A glutamate on one helix of the leucine-responsive regulatory protein from Pseudomonadota marks this site, which runs from that helix through a loop to a β-strand bearing basic side chains. The binder is a nanobody, numbered sequentially along its chain rather than by an antibody scheme.

Target sequence: MQLDDFDKKILELMQKNSRIPTETIAEQIGLSTSAVQRRLKKMREEKVILNEIVVVAPQYLTHTMTFIAGMEIERDNYEVLARFKAWAKAKDNIQQIYYVTGQVDLMIVVTAADAVAYDAFIELLMQENPQIQRVKTHVVLDKPKQSFYVPLKEAQQ

Starting nanobody: QVQLVESGGRLVQTGGSLRLSCAASGDTLSIYRMGWFRQAPGKEREFVAAISWSDGRTYYADSVAGRFTISRDNAKNTVALQMNSLKPEDTAIYYCAARLRELSTGTRSYWGQGTQVTVSS

The two are predicted to dock like this:
Amino acid sequence: MQLDDFDKKILELMQKNSRIPTETIAEQIGLSTSAVQRRLKKMREEKVILNEIVVVAPQYLTHTMTFIAGMEIERDNYEVLARFKAWAKAKDNIQQIYYVTGQVDLMIVVTAADAVAYDAFIELLMQENPQIQRVKTHVVLDKPKQSFYVPLKEAQQ
Amino acid sequence: QVQLVESGGRLVQTGGSLRLSCAASGDTLSIYRMGWFRQAPGKEREFVAAISWSDGRTYYADSVAGRFTISRDNAKNTVALQMNSLKPEDTAIYYCAARLRELSTGTRSYWGQGTQVTVSS
Repeated sequence: MQLDDFDKKILELMQKNSRIPTETIAEQIGLSTSAVQRRLKKMREEKVILNEIVVVAPQYLTHTMTFIAGMEIERDNYEVLARFKAWAKAKDNIQQIYYVTGQVDLMIVVTAADAVAYDAFIELLMQENPQIQRVKTHVVLDKPKQSFYVPLKEAQQ
Repeated sequence: QVQLVESGGRLVQTGGSLRLSCAASGDTLSIYRMGWFRQAPGKEREFVAAISWSDGRTYYADSVAGRFTISRDNAKNTVALQMNSLKPEDTAIYYCAARLRELSTGTRSYWGQGTQVTVSS
């Protein structure tokens, strides 16, 4: 799907607050409310808008600790990565998985109730994925910003 | 660095018993868990058993629970796997593994060379 300048302006506003009224979007960008509604419907249908989720205040959650782990794997990147990714995708407490450059091959974001629960999970991870040679863990002490926002300024080529 | 040397793999008949041993040497003070994995022909390496260094707790794969017993000798940095009621499905290369916590390298695994266990009918 090709995005025009109006679609990009709508997405800028939606990325910051997906509950913004379509009337407010329409006023800000100079379209009718019905035109904004049609554009949003199309962008959801065409998978331009992939997902809409809520962020819950941590005091209402049980897995309040977050860990970021860098992992090294045995040299055989494609098959080992695919197998681990499939295993990890089924684990709700693995919040994010990144294939990265540098001294580690993967980074994962894991939620857990405490350090003991986290340690038990890493033991399970390494037990079921023996190709993981090393896990380096960083305990997240604070999360001052968590965002999926990406500016929709025209990309330079 | 840690070196692991397995011994005891051989040919045995179905229903038989076998004892595997693994000795750790080198920088062994950081070991917190040791255990065994196995790899059958055409299959991926799979967990068999482990023992925690601090409290001696043992862990077993469902396929071997009740038949295999892992034990340790802390004075010799040695783990053993007693395998009873062996089945043809237990045929594999058995690998000793050690899990270490190192300040500069995090949590790391070391592996032995493997020892062949073959269970015939």

That glutamate, Glu123, initially meets the binder's Tyr32 and Arg33 in CDR1 and Arg99 in CDR3. Further along, CDR3 pairs with the target strand through backbone hydrogen bonds, while framework residues cover the target's Gln127 and Pro130. All structures and binding outcomes here are computed, and none is measured.

## Round 1: T105S

With T105S in CDR3, predicted binding is essentially unchanged. The binder's Thr105 rests against the target's Arg134; serine, a methyl group smaller, gives up that contact and makes a backbone hydrogen bond with the target's Thr137. The two may offset each other. The starting design remains the current lead.

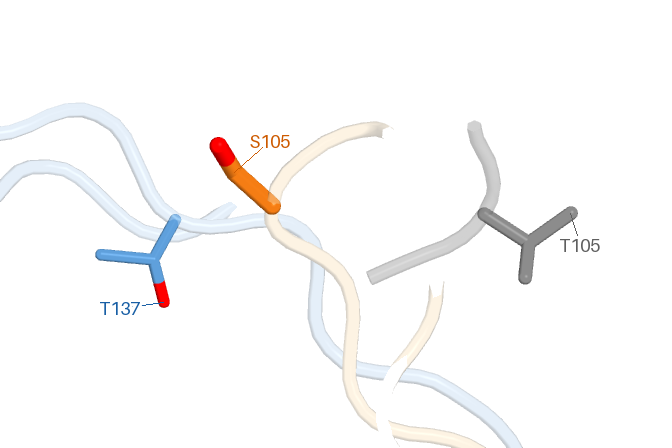
T105S near the target's Thr137, with the old binder laid onto the new pose, the old side chain gray, the new one orange and target residues blue. Each close-up shows one of several predicted models, with close polar atoms joined by dashes; only those that persist from model to model count as bonds in the text.

## Round 2: R101F

R101F in CDR3 brings a large predicted loss. The binder's Arg101 forms a salt bridge with the target's Asp119, which phenylalanine cannot replace. The variant has no reliable modelled pose, so the lost charge pair is only a likely cause. Arg101 stays.

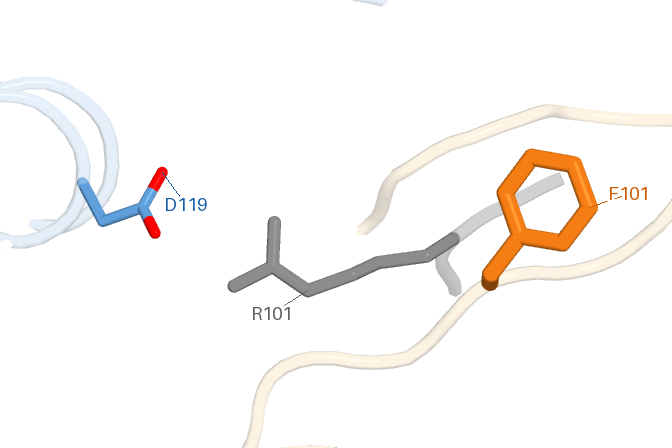
R101F and the target's Asp119.

## Round 3: R101Y

R101Y greatly reduces predicted binding. Tyrosine offers a hydroxyl that could hydrogen-bond to the target's Asp119, yet the complex is again uncertain. Both results suggest that a neutral ring is a poor substitute for arginine here, and the mutation is dropped.

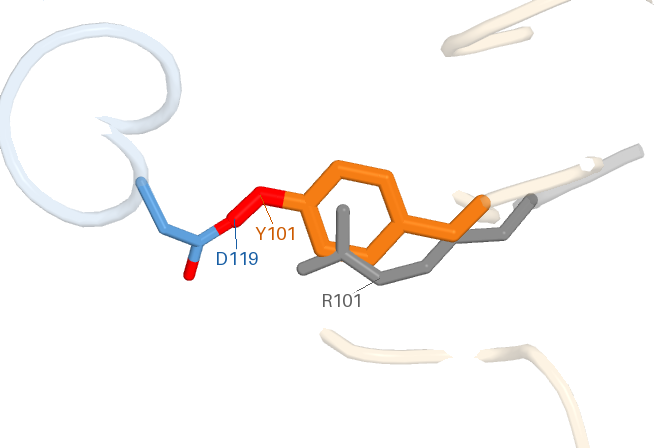
R101Y and the target's Asp119.

## Round 4: R108Y

After R108Y in CDR3, the modelled interaction gets much weaker. The binder's Arg108 lies against the target's Arg134 despite their like charges. Tyrosine would remove that repulsion, but yields no dependable pose; perhaps a flexible chain fits here better than a rigid ring. Arg108 is retained.

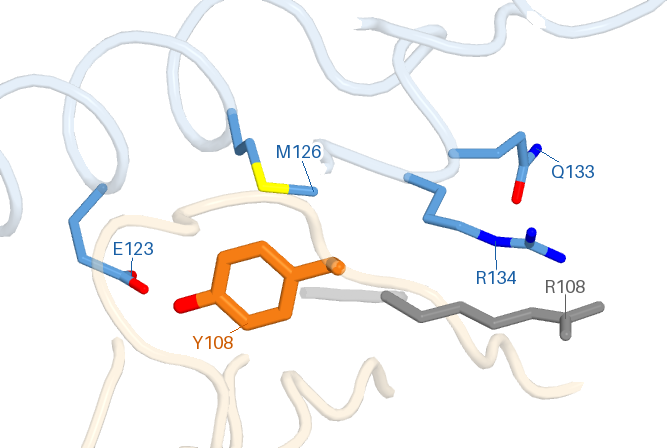
R108Y laid onto the earlier design's pose, with the target's Glu123, Met126, Gln133 and Arg134.

## Round 5: G106I

G106I in CDR3 leaves predicted binding about the same. Glycine only grazes the target's Val135, whereas isoleucine leans on Arg134 and Lys136, and the binder's Thr105 gains a backbone hydrogen bond with the target's Thr137. There seems to be room for a side chain, but little reward for a hydrocarbon between charged neighbours. The current lead stands.

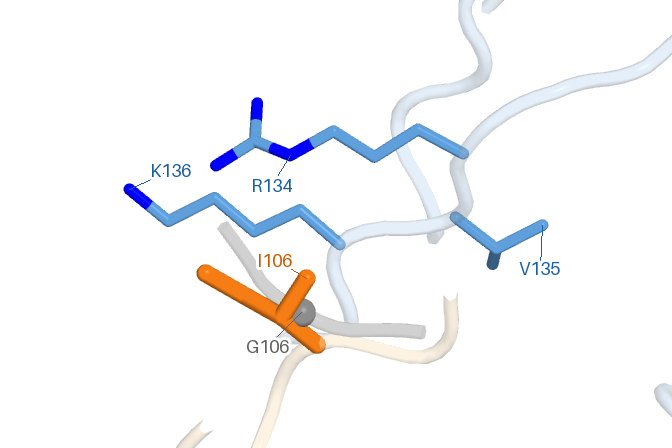
G106I beside the target's Arg134, Val135 and Lys136.

## Round 6: R99K

The CDR3 mutation R99K produces a large predicted loss. The binder's Arg99 forms a salt bridge with the target's Glu123 and lies against Met126. Lysine keeps the charge, but the variant cannot be placed with confidence, suggesting that arginine's reach or its flat, hydrogen-bonding guanidinium group matters. Arg99 is kept.

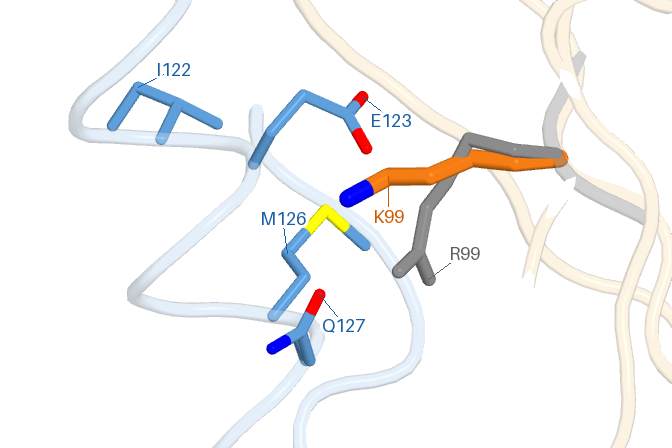
R99K laid onto the earlier design's pose, with the target's Ile122, Glu123, Met126 and Gln127.

## Round 7: G106E

With G106E, predicted binding is improved. Where glycine offered almost no contact, glutamate lies along the target's Lys136 and forms a salt bridge with it. The backbone bond from the binder's Thr105 to the target's Thr137 also appears, but it did so with isoleucine without benefit, so the negative charge is the likelier cause. This variant becomes the current lead.

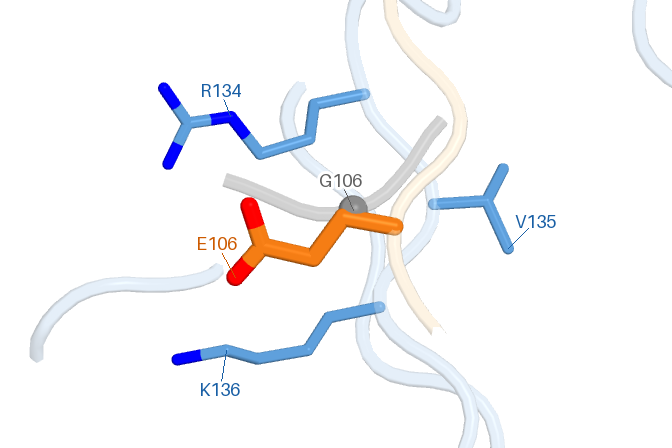
G106E beside the target's Arg134, Val135 and Lys136.

## Round 8: E106R

E106R makes the modelled interaction far weaker. It removes the salt bridge to the target's Lys136, puts a positive charge beside an already basic strand, and leaves the pose unresolved. Repulsion would fit the whole series at this position: acidic ahead, neutral in between, basic behind. Glu106 stays.

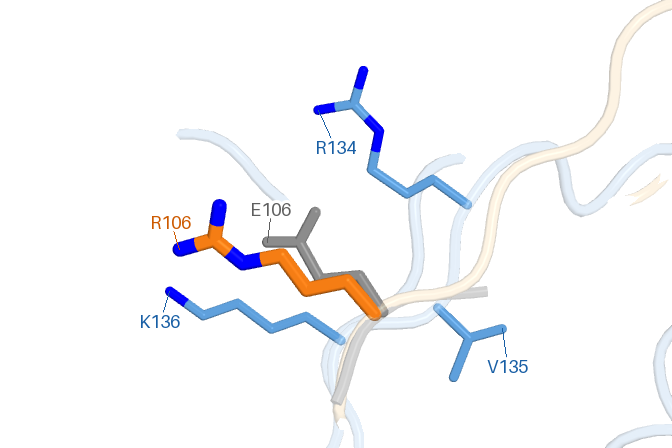
E106R beside the target's Arg134, Val135 and Lys136.

## Round 9: Y32H, R33Y and S109D

Together, Y32H and R33Y in CDR1 and S109D in CDR3 sharply reduce predicted binding. In the current lead, the binder's Tyr32 hydrogen-bonds to the target's Glu123, Arg33 forms a salt bridge with it, and Ser109 pairs with the target's Gln133 backbone. No trustworthy pose emerges, and this round cannot apportion the blame. None of the mutations is kept.

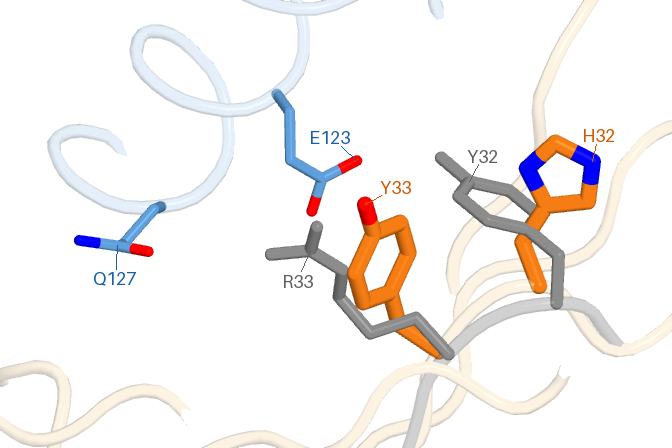
R33Y and Y32H laid onto the earlier design's pose, with the target's Glu123 and Gln127.

## Round 10: R33Y

R33Y alone gives a large predicted loss. Arginine's salt bridge and packing with the target's Glu123 disappear, and tyrosine merely brushes Glu123 and Gln127. A positive charge appears important here. This mutation could account for the previous result, though that does not clear the other two. The current lead keeps Arg33.

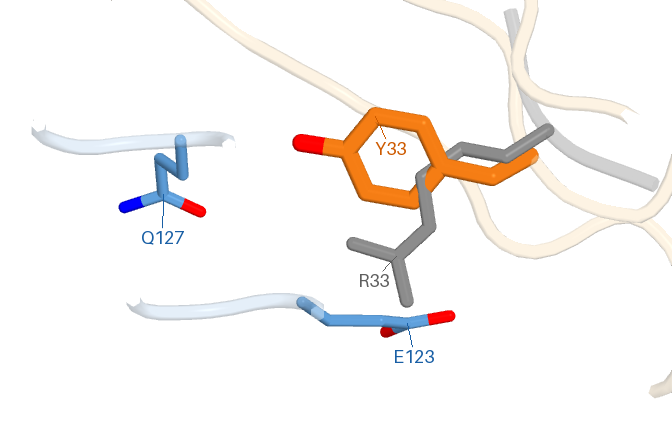
R33Y near the target's Glu123 and Gln127.

## Round 11: S109N

Predicted binding is reduced by S109N. Asparagine keeps serine's backbone hydrogen bond with the target's Gln133 but adds no contact, while the binder's Arg33 stops packing against the target's Glu123. A small shift in the pose may be responsible. The mutation is set aside.

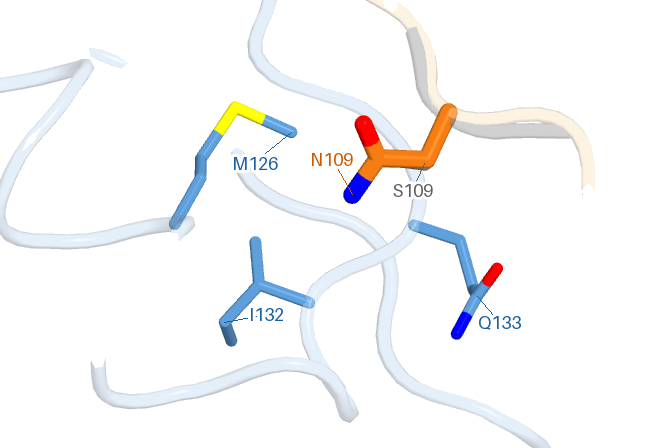
S109N with the target's Met126, Ile132 and Gln133.

## Round 12: L103S

L103S in CDR3 yields a predicted gain. Neither leucine nor serine touches the target consistently, so the contacts do not explain it. A small polar residue may suit an exposed position or alter the loop's shape. Ser103 joins Glu106 in the current lead.

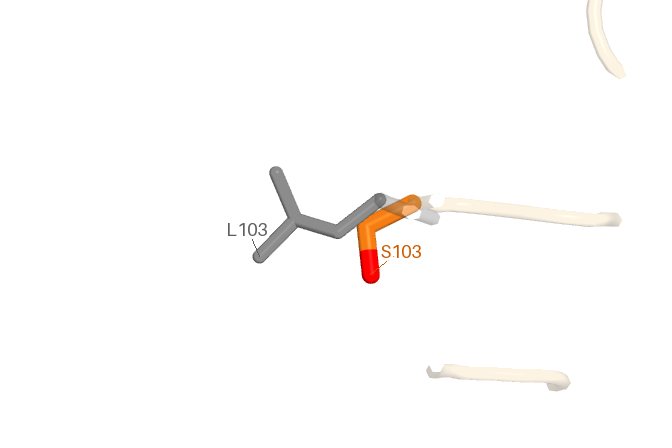
L103S, with no target residue close enough to be drawn.

## Round 13: S109Y

With S109Y, the modelled interaction gets much weaker. Serine pairs with the target's Gln133 through its backbone, which tyrosine could in principle also do, but no convincing pose is found. The broad, rigid ring may fit poorly between the target's helix and strand. The current lead is unaltered.

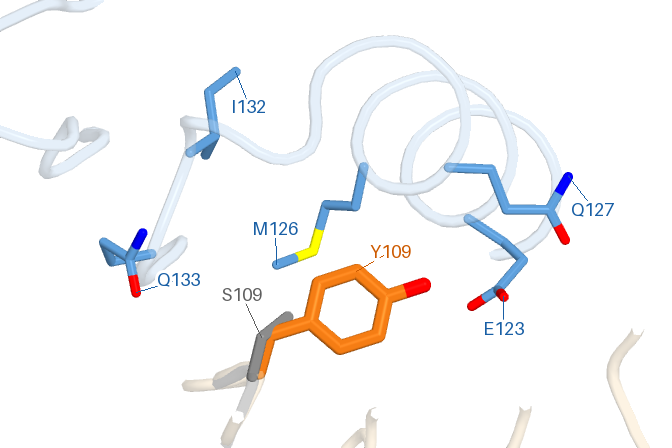
S109Y with the target's Glu123, Met126, Gln127, Ile132 and Gln133.

## Round 14: R108K

R108K leaves predicted binding effectively unchanged. Like arginine, lysine lies against the target's Arg134 with like charges close together. Set beside the tyrosine result, this suggests that a long, flexible basic chain serves here, with no need for the guanidinium group. Arg108 remains.

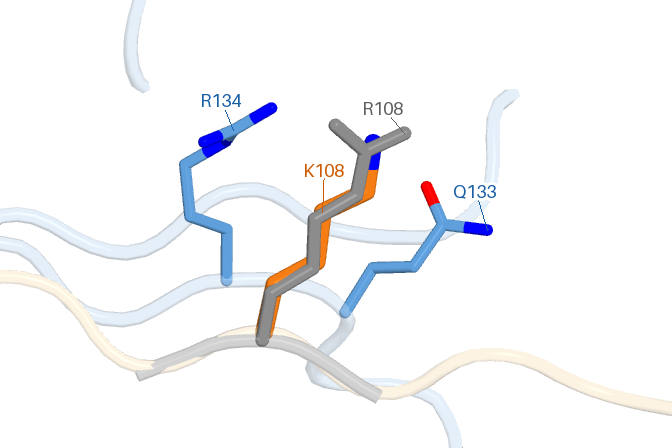
R108K beside the target's Gln133 and Arg134.

## Round 15: R33K, T107I and S109R

Combining R33K in CDR1 with T107I and S109R in CDR3 improves predicted binding. The binder's Lys33 keeps the salt bridge to the target's Glu123, though it loses arginine's packing there and its hydrogen bond to Gln127; the binder's Tyr32 now packs against Glu123. Ile107 preserves threonine's contact with the target's Met126 and backbone bond with Val135, and adds nonpolar packing on Val135.

The binder's Arg109 still pairs with the target's Gln133. It also lies against Met126 and Pro130 and hydrogen-bonds to the backbones of Met126, Asn129, Pro130 and Ile132. Arginine is well suited to reaching carbonyls at a helix end, which asparagine may be too short and tyrosine too rigid to do. No mutation is tested alone, so the gain belongs to the set, and all are carried forward.

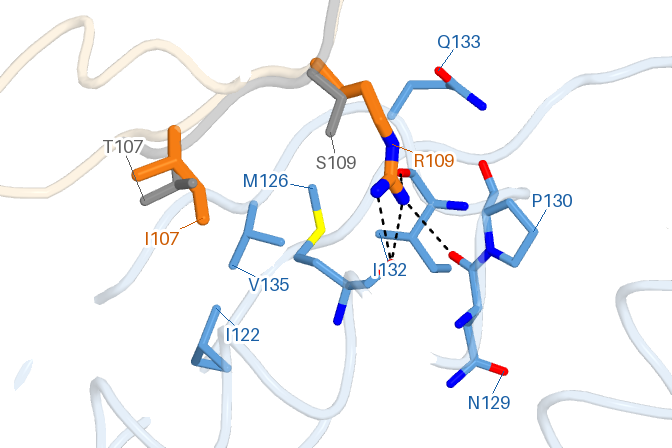
S109R and T107I with the target's Ile122, Met126, Asn129, Pro130, Ile132, Gln133 and Val135.

## What the target wants

The best design carries R33K, L103S, G106E, T107I and S109R. Its predicted binding is greatly improved over the start, and its modelled interface is confident.

Final nanobody: QVQLVESGGRLVQTGGSLRLSCAASGDTLSIYKMGWFRQAPGKEREFVAAISWSDGRTYYADSVAGRFTISRDNAKNTVALQMNSLKPEDTAIYYCAARLRESSTEIRRYWGQGTQVTVSS

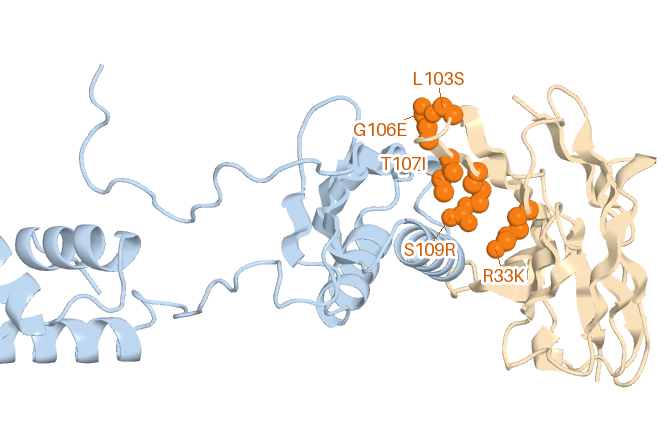
The final complex, with the target pale blue, the binder pale orange and the side chains that differ from the start as orange spheres.

The predictions favor positive charge around the target's Glu123: arginine at binder position 99 and a basic residue at 33, alongside Tyr32. Facing the basic strand, they favor glutamate at 106, whose salt bridge is with the target's Arg134 in the final model rather than Lys136. Binder positions 105, 107 and 109 hold that strand through backbone bonds. Isoleucine at 107 and arginine at 109, favored as a set with Lys33, cover the target's Met126, Val135 and the loop between them.

The models also favor serine over leucine at binder position 103, accept arginine or lysine at 108, and prefer arginine to aromatic residues at 101, although its salt bridge to the target's Asp119 is absent from the final interface. The framework contacts persist but are untested: the binder's Phe37, Arg45, Phe47 and Trp111 cover the target's Gln127 and Pro130, and its Glu44 pairs with the target's Arg83.

The predictions argue against the aromatic replacements tried at binder positions 33, 101, 108 and 109, and against lysine at 99, arginine at 106 and asparagine at 109.